Editing a minibinder against 6,7-dimethyl-8-ribityllumazine synthase

The target is 6,7-dimethyl-8-ribityllumazine synthase from Pelagicoccus.

Target sequence: MSQLSPSALKIDGSDFRIGVVAARFNEEYVAGLLDGALAALKQAGVADDAIVVERVPGANELPVAAKFLVDTGKFDAVIALGVVIAGGTRHYEMVSDSANHGLQQVAVTSGLPVVAGLIVGENEEQVRERCIGSIPKGSEFGQCALEMAKLRRNYL

Starting binder: ETELEAAQREALEEFRRQRGGETTPEEERRALRLIETLANLANPDGEEEIGPESLAAMIEAAISIVNR

In silico complex, binder last:
């Protein structure tokens, strides 16, 4: 994951349509990611009615839900948001790796940007800081979607 | 009271007013965090003054997001 040090590019998002799929599992932290992503989109000028948010049970459902949105052909980018917290086993790594792989497959096979906004932490404190605290990861995912939507437009 | 603290207080008062006075402490903290995020995105160094029109837009954006 990239650091927050680089300045974000100024993107005019007023003409973009953005889809979001957000897991319900670990709701407090996913809500923080969603808030951050929506803030970045609105700061860039994306209209309220140009943002679609769909909720799914958990991280495992993010790839297929992203594909549902991608396959409509109505969006310039899709953001997938989820949180996986270690439970003292390696299970969380398998879930996060599987979800990330699925999201990458959706993006590459469709050619539509899919931002893999999955936060994986060893404990709730790490996850909280990234999702709600002083490190606004959700806003970085929103910014990534804007940059990729703009980049894609250059080759259409 | 600093200009930032005054802006946050004004934002919270407007949020409460639009919700008809029915807000929870969690919703209020969420709204303040959103305003801070929007301000940081607009002014990442924190050195520029946030004018009244920009603040109003940030408050409206934060309210819209919380209401979703």
């Amino acid at each position: 994951m990239s650091q927050l040090s680089p300045s974000a590019l100024k993107i005019d998002g007023s003409d973009f349509r953005i889809g979001v799929v957000a897991a319900r599992f670990n709701e407090e932290y996913v809500a923080g990611l969603l808030d951050g992503a929506l803030a970045a989109l609105k700061q860039a000028g994306v209209a309220d009615d140009a943002i679609v948010v769909e909720r799914v049970p958990g991280a495992n459902e993010l790839p297929v839900a992203a594909k549902f949105l991608v396959d409509t052909g109505k969006f310039d980018a899709v953001i997938a948001l989820g949180v996986v917290i270690a439970g003292g086993t390696r299970h969380y790594e398998m879930v996060s790796d599987s979800a990330n792989h699925g999201l990458q497959q959706v993006a590459v096979t469709s050619g539509l940007p899919v931002v893999a906004g999955l936060i994986v932490g060893e404990n709730e404190e790490q996850v909280r800081e990234r999702c709600i605290g002083s490190i606004p990861k959700g806003s970085e995912f929103g910014q990534c979607a804007l940059e990729m939507a703009k980049l894609r437009r250059n080759y259409l | 009271e600093t200009e930032l603290e005054a802006a946050q207080r004004e934002a919270l008062e407007e949020f409460r007013r639009q919700r008809g006075g029915e807000t929870t402490p969690e919703e209020e903290r969420r709204a303040l965090r959103l305003i801070e995020t929007l301000a940081n995105l607009a002014n990442p160094d924190g050195e520029e003054e946030i004018g009244p029109e920009s603040l109003a837009a940030m408050i409206e954006a934060a309210i819209s997001i919380v209401n979703r």

Every structure and outcome here is a computed prediction, and none comes from an experiment.

The first round makes p.Arg33Lys in the binder's second helix, where the arginine rests against target Ile132. The edit is predicted to impair binding severely, and the starting design remains the running best. The variant cannot be placed reliably on the target. Since lysine keeps the charge, the loss may lie in arginine's broad, flat end, which can cover a hydrophobic side chain.

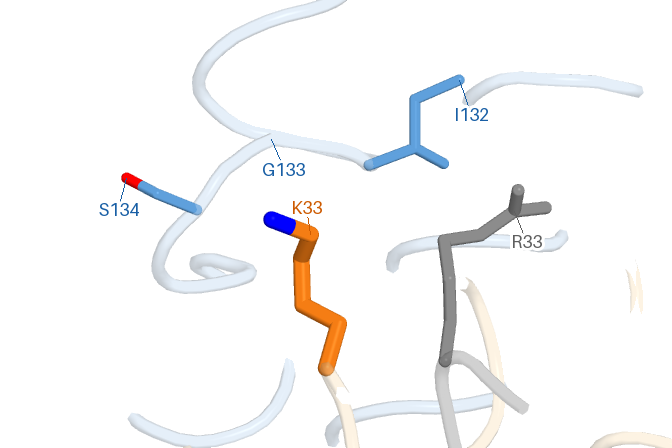
The p.Arg33Lys site with target Ile132, Gly133 and Ser134, showing the old side chain in gray, the new in orange and target residues in blue. Here and below, any dashes link polar atoms that lie close in one sampled model; the text follows the consensus of the predictions, so the two can differ.

Round two tries p.Arg30Lys one turn away, where the arginine lies against target Asp35 and forms a salt bridge with it. This is expected to hurt badly and is dropped. No dependable binding mode emerges, which suggests that Asp35 needs arginine's reach and paired hydrogen-bond donors as well as a positive charge.

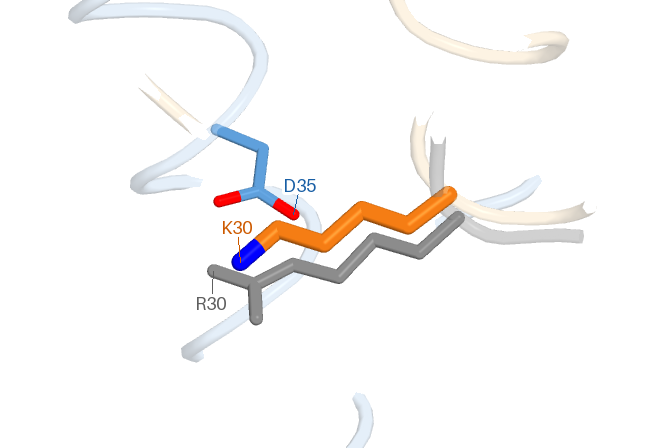
The p.Arg30Lys edit beside target Asp35.

In round three, p.Arg68Ala trims the binder's last residue, which hydrogen-bonds to the backbone of target Ile51. Predicted binding is essentially unchanged, so the arginine stays. Alanine makes no lasting contact, while binder Ala61 settles against target Lys42. A hydrogen bond from a mobile chain end is probably worth little.

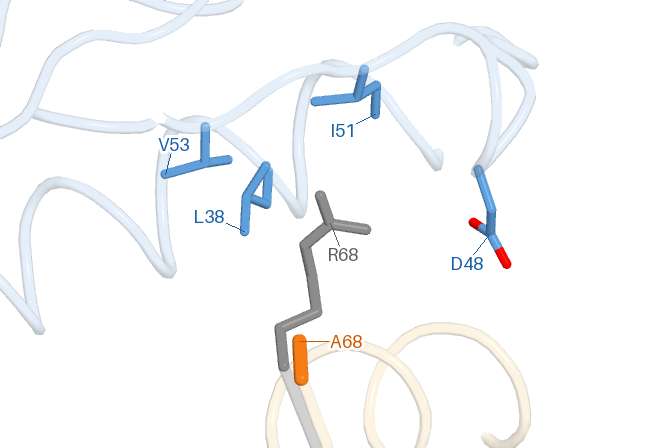
The p.Arg68Ala edit with target Leu38, Asp48, Ile51 and Val53.

Round four combines p.Leu41Glu, p.Ile65Leu and p.Arg68Gln. Leu41, in the second helix, touches target Ala39, Ala40, Gln43 and Ser139. Ile65, in the third, sits among target Asp35, Leu38, Ala39 and Lys42, and Arg68 has its bond to Ile51. The set is predicted to impair binding heavily and is discarded. The binder's position becomes uncertain. Burying a charge at 41 or reshaping the side chain at 65 could be responsible, but the effects cannot be separated.

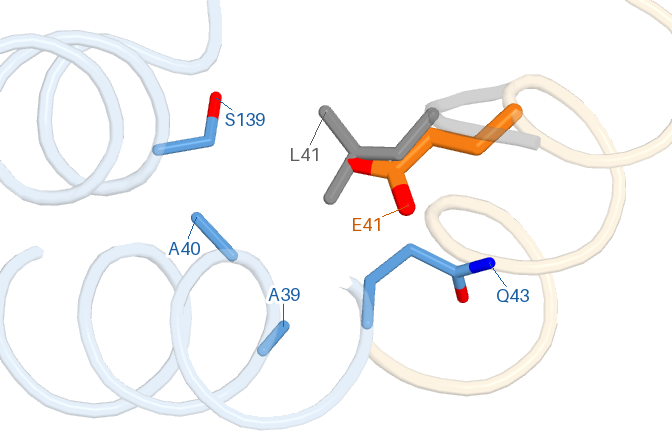
The p.Leu41Glu edit, overlaid on the earlier pose, with target Ala39, Ala40, Gln43 and Ser139.

Round five enlarges two binder alanines with p.Ala42Val and p.Ala61Leu. The first only grazes target Gln43, and the second target Lys42. A large loss of binding is expected, and neither edit is kept. There is no trustworthy complex to inspect. Valine's branched side chain suits a helix less well than alanine does, though the pair does not isolate it as the cause.

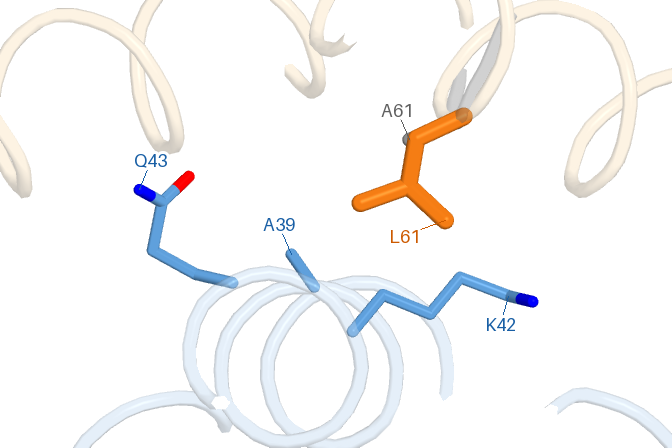
The p.Ala61Leu edit, overlaid on the earlier pose, with target Ala39, Lys42 and Gln43.

Round six makes p.Gln18Glu in the first helix, at a residue with no sustained target contact. It is expected to make no real difference, and the starting design stands. The glutamate also stays clear of the target, presumably too distant for its charge to matter.

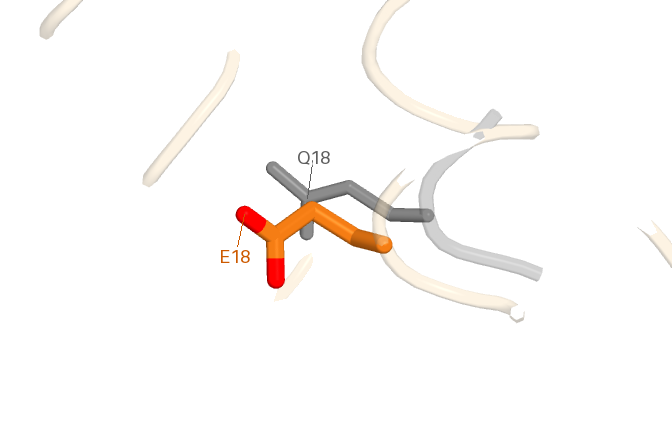
The p.Gln18Glu edit, with no target residue near enough to draw.

Round seven applies p.Leu41Asn alone, replacing the leucine that meets target Ala39, Ala40, Gln43 and Ser139. This is predicted to improve binding and becomes the running best. Asn41 hydrogen-bonds to both Gln43 and Ser139, and binder Leu38 now touches Gln43 and bonds to it through its own backbone. Binder Arg30 keeps its salt bridge to target Asp35 but nestles less closely, and binder Glu60 comes near the like-charged target Asp48. A short, neutral amide seems to satisfy polar groups that leucine could only cover.

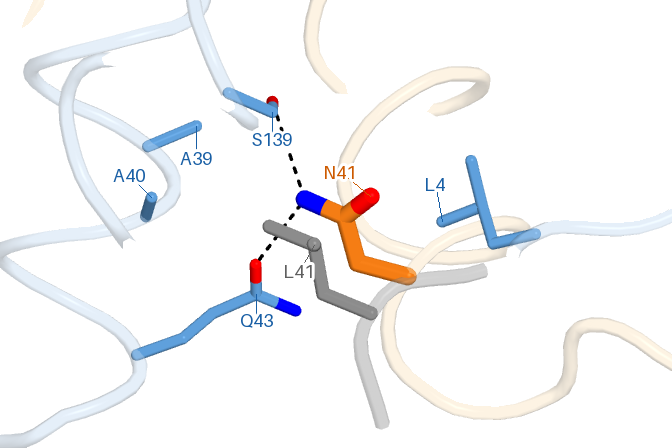
The p.Leu41Asn edit with target Ala39, Ala40, Gln43 and Ser139.

Round eight pairs p.Leu38Ile with p.Asn40Asp. Binder Leu38 contacts target Ala39 and Gln43, with the backbone bond to the latter, while Asn40 has no regular partner. The pair is expected to hurt considerably and is set aside. The binder shifts: Ile38 holds Gln43 but loses Ala39, Asp40 just brushes target Ser134, and binder Ala61 leaves target Lys42. Isoleucine's branch near the backbone may spoil the fit, although the new charge could also contribute.

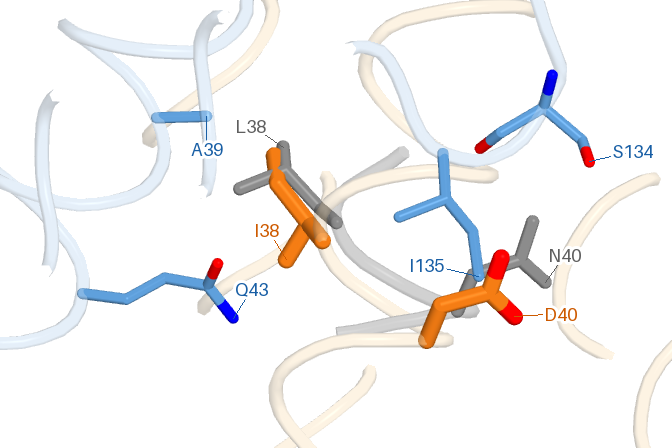
The p.Leu38Ile and p.Asn40Asp edits with target Ala39, Gln43, Ser134 and Ile135.

Round nine makes p.Arg30Glu at the salt bridge to target Asp35. Predicted binding falls sharply, so Arg30 stays. The variant finds no convincing placement, as might be expected when one carboxylate is made to face another.

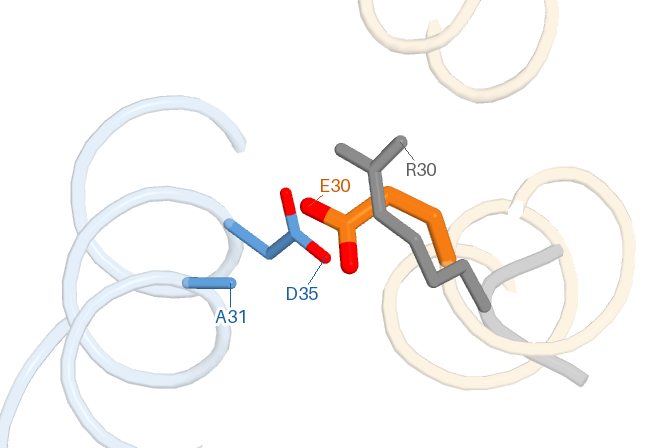
The p.Arg30Glu edit, overlaid on the earlier pose, with target Ala31 and Asp35.

In round ten, p.Arg30His changes the same bridging residue, and p.Ser64Thr changes a third-helix serine that hydrogen-bonds to target Asp48. Together they are predicted to impair binding greatly and are not retained. The arrangement of the complex is again unresolved. Histidine is short and mostly neutral, so a lost salt bridge would fit the other results at 30, though threonine's share is unknown.

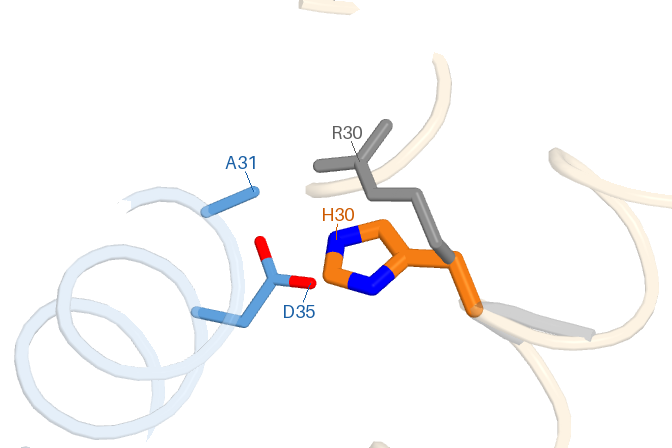
The p.Arg30His edit, overlaid on the earlier pose, with target Ala31 and Asp35.

Round eleven brings p.Leu34Lys, p.Ala61Gly and p.Arg68Glu. Binder Leu34 leans on target Asp35, Ala61 on Lys42, and Arg68 both touches Ile51 and bonds to its backbone. The trio is expected to do substantial harm, leaving the running best in place. No reliable docking is found. Lysine may crowd Arg30, glycine may loosen the third helix, and glutamate brings acid near target Asp48, but none can be singled out.

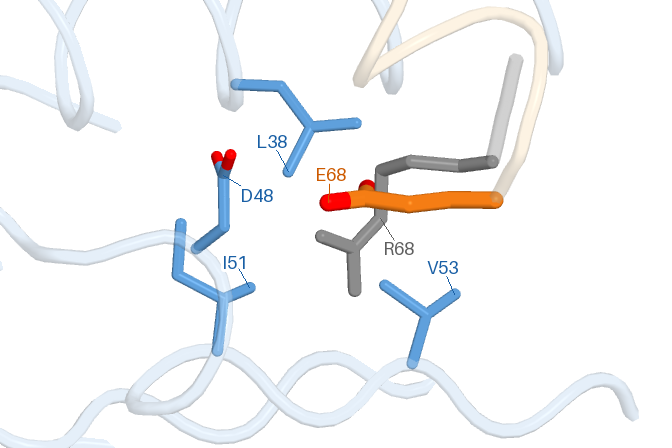
The p.Arg68Glu edit, overlaid on the earlier pose, with target Leu38, Asp48, Ile51 and Val53.

Round twelve makes p.Arg33Tyr and p.Glu36Arg. Arg33 now only skims target Ile132, and Glu36 has no consistent contact. The pair is expected to help, and both edits join Asn41 in the running best. Tyr33 lies against Ile132 and hydrogen-bonds to the backbone of target Cys131, while Arg36 has no stable partner here. Binder Glu60 and Ser64 both disengage from target Asp48. The contacts point to tyrosine, whose ring offers the flat face that lysine lacks, but the gain belongs to the pair.

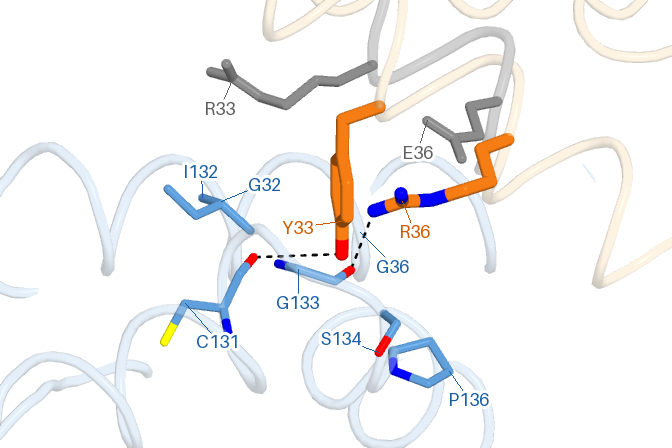
The p.Arg33Tyr and p.Glu36Arg edits with target Cys131, Ile132, Gly133 and Pro136.

Round thirteen combines p.Thr37Ile, p.Asn40Glu and p.Ala61Leu. Thr37 lightly touches target Ala39 and Ser139, Asn40 has no lasting contact, and Ala61 just reaches target Lys42. These edits are predicted to improve binding, and all three are carried forward. Ile37 meets target Pro136, Leu61 spans Lys42 and Gln43, and Glu40 remains free. Binder Arg29 gains target Ile132, Asn41 sits less snugly against Gln43, and Arg68 trades its Ile51 bond for a salt bridge to target Asp35 and contact with target Leu34. Added hydrophobic coverage is a plausible reason. Leu61 is tolerated here, so round five's loss may reflect Val42 or the different background.

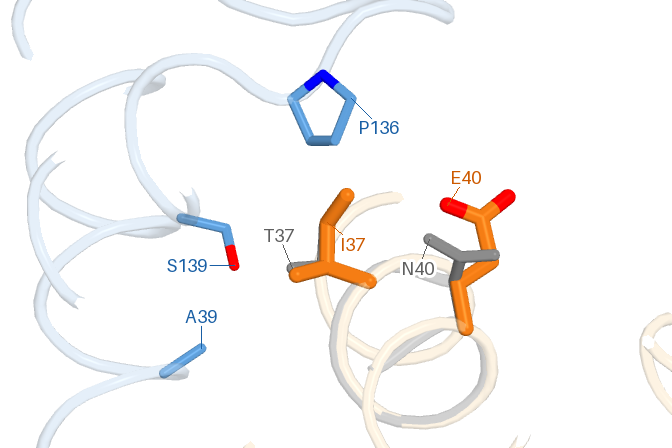
The p.Thr37Ile and p.Asn40Glu edits with target Ala39, Pro136 and Ser139.

Round fourteen tries p.Pro44His, at a binder loop residue with no settled target contact, and p.Ile65Thr, at the residue lodged among target Asp35, Leu38, Ala39 and Lys42. The predicted cost to binding is large, and both are dropped. The binder no longer takes up a well-defined position. Threonine probably fills that patch poorly, though removing the proline could also disturb the loop.

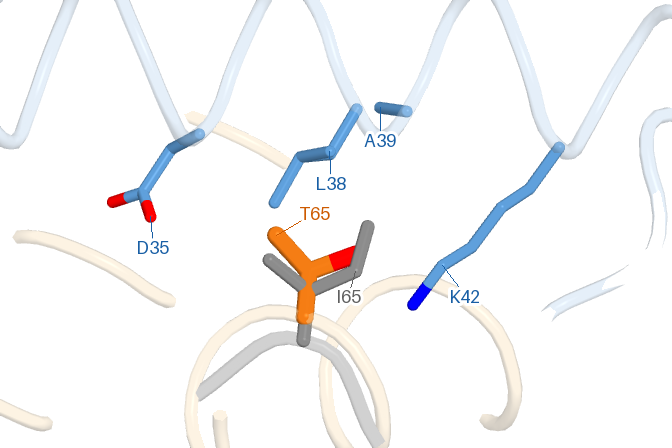
The p.Ile65Thr edit with target Asp35, Leu38, Ala39 and Lys42.

Round fifteen introduces p.Leu55Arg and p.Ala57Lys at third-helix positions that do not engage the target. Binding is expected to stay about level, and the running best holds. Neither new side chain finds a target partner, which may explain the lack of effect, although binder Arg29 loses touch with target Ile132.

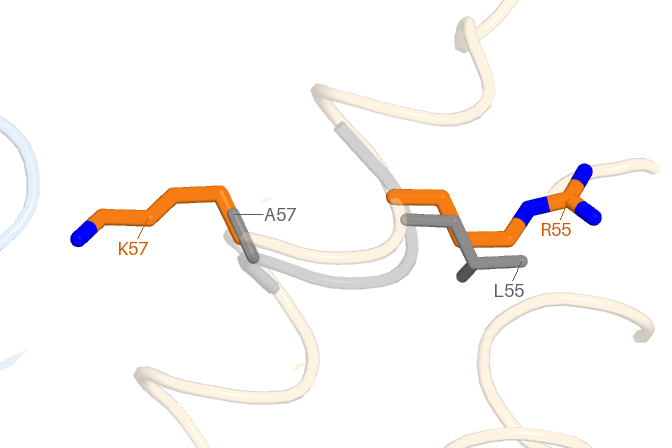
The p.Leu55Arg and p.Ala57Lys edits, with no target residue near enough to draw.

Round sixteen tests p.Leu55Arg by itself, again replacing a leucine that lies off the interface. It is predicted to impair binding and is not kept. Arg55 makes no steady contact, but binder Arg68 leaves target Leu34 and Asp35 and approaches the positive Lys42. The effect looks indirect, and the contacts do not explain why adding Lys57 offsets it.

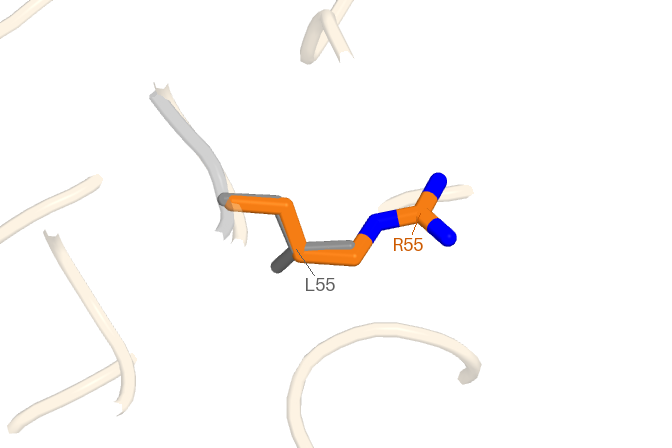
The p.Leu55Arg edit, with no target residue near enough to draw.

The best design overall comes from round thirteen and carries p.Arg33Tyr, p.Glu36Arg, p.Thr37Ile, p.Asn40Glu, p.Leu41Asn and p.Ala61Leu. It is predicted to bind far better than the start, with a confidently modelled interface.

Final binder: ETELEAAQREALEEFRRQRGGETTPEEERRALYLIRILAENANPDGEEEIGPESLAAMIELAISIVNR

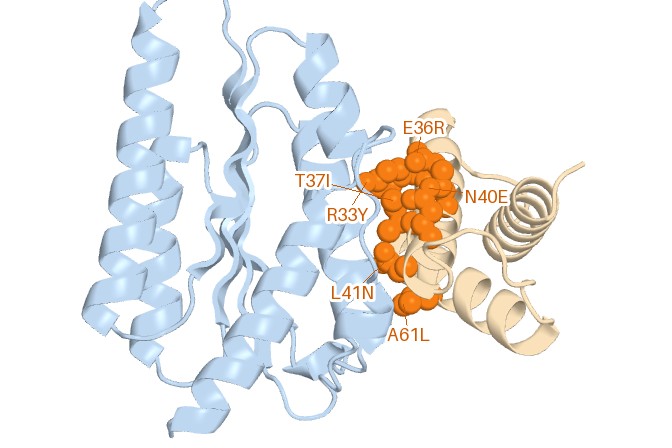
The final complex, with the target pale blue, the binder pale orange and side chains that differ from the start as orange spheres.

The predictions favor a binder that covers the target helix from Glu28 to Gln43 and the neighboring stretch from Cys131 to Ser139. The clearest preferences, each backed by single edits, are binder Arg30 for the salt bridge to target Asp35 and a neutral Asn41 for hydrogen bonds to target Gln43 and Ser139. Binder position 33 appears to need a broad, flat side chain over target Ile132, with tyrosine also bonding to the Cys131 backbone. In the final model, binder Arg29 pairs with target Glu28, Arg36 bonds to the Gly133 backbone, and Arg68 joins Arg30 at Asp35, although an alanine at 68 costs little in the starting design.

Around these, the models favor aliphatic side chains on the binder: Leu34 against target Asp35, Ile37 on Pro136, Leu38 on Ala39 and Gln43, Leu61 across Lys42 and Gln43, and Ile65 among Asp35, Leu38, Ala39 and Lys42. That evidence comes from combined edits, so it is less certain. The predictions argue against replacing Arg30, even with lysine, against lysine at 33, and against a lone arginine at 55. More tentatively, they disfavor charges at 34 and 41, valine at 42, and any change to binder Leu38 or Ile65.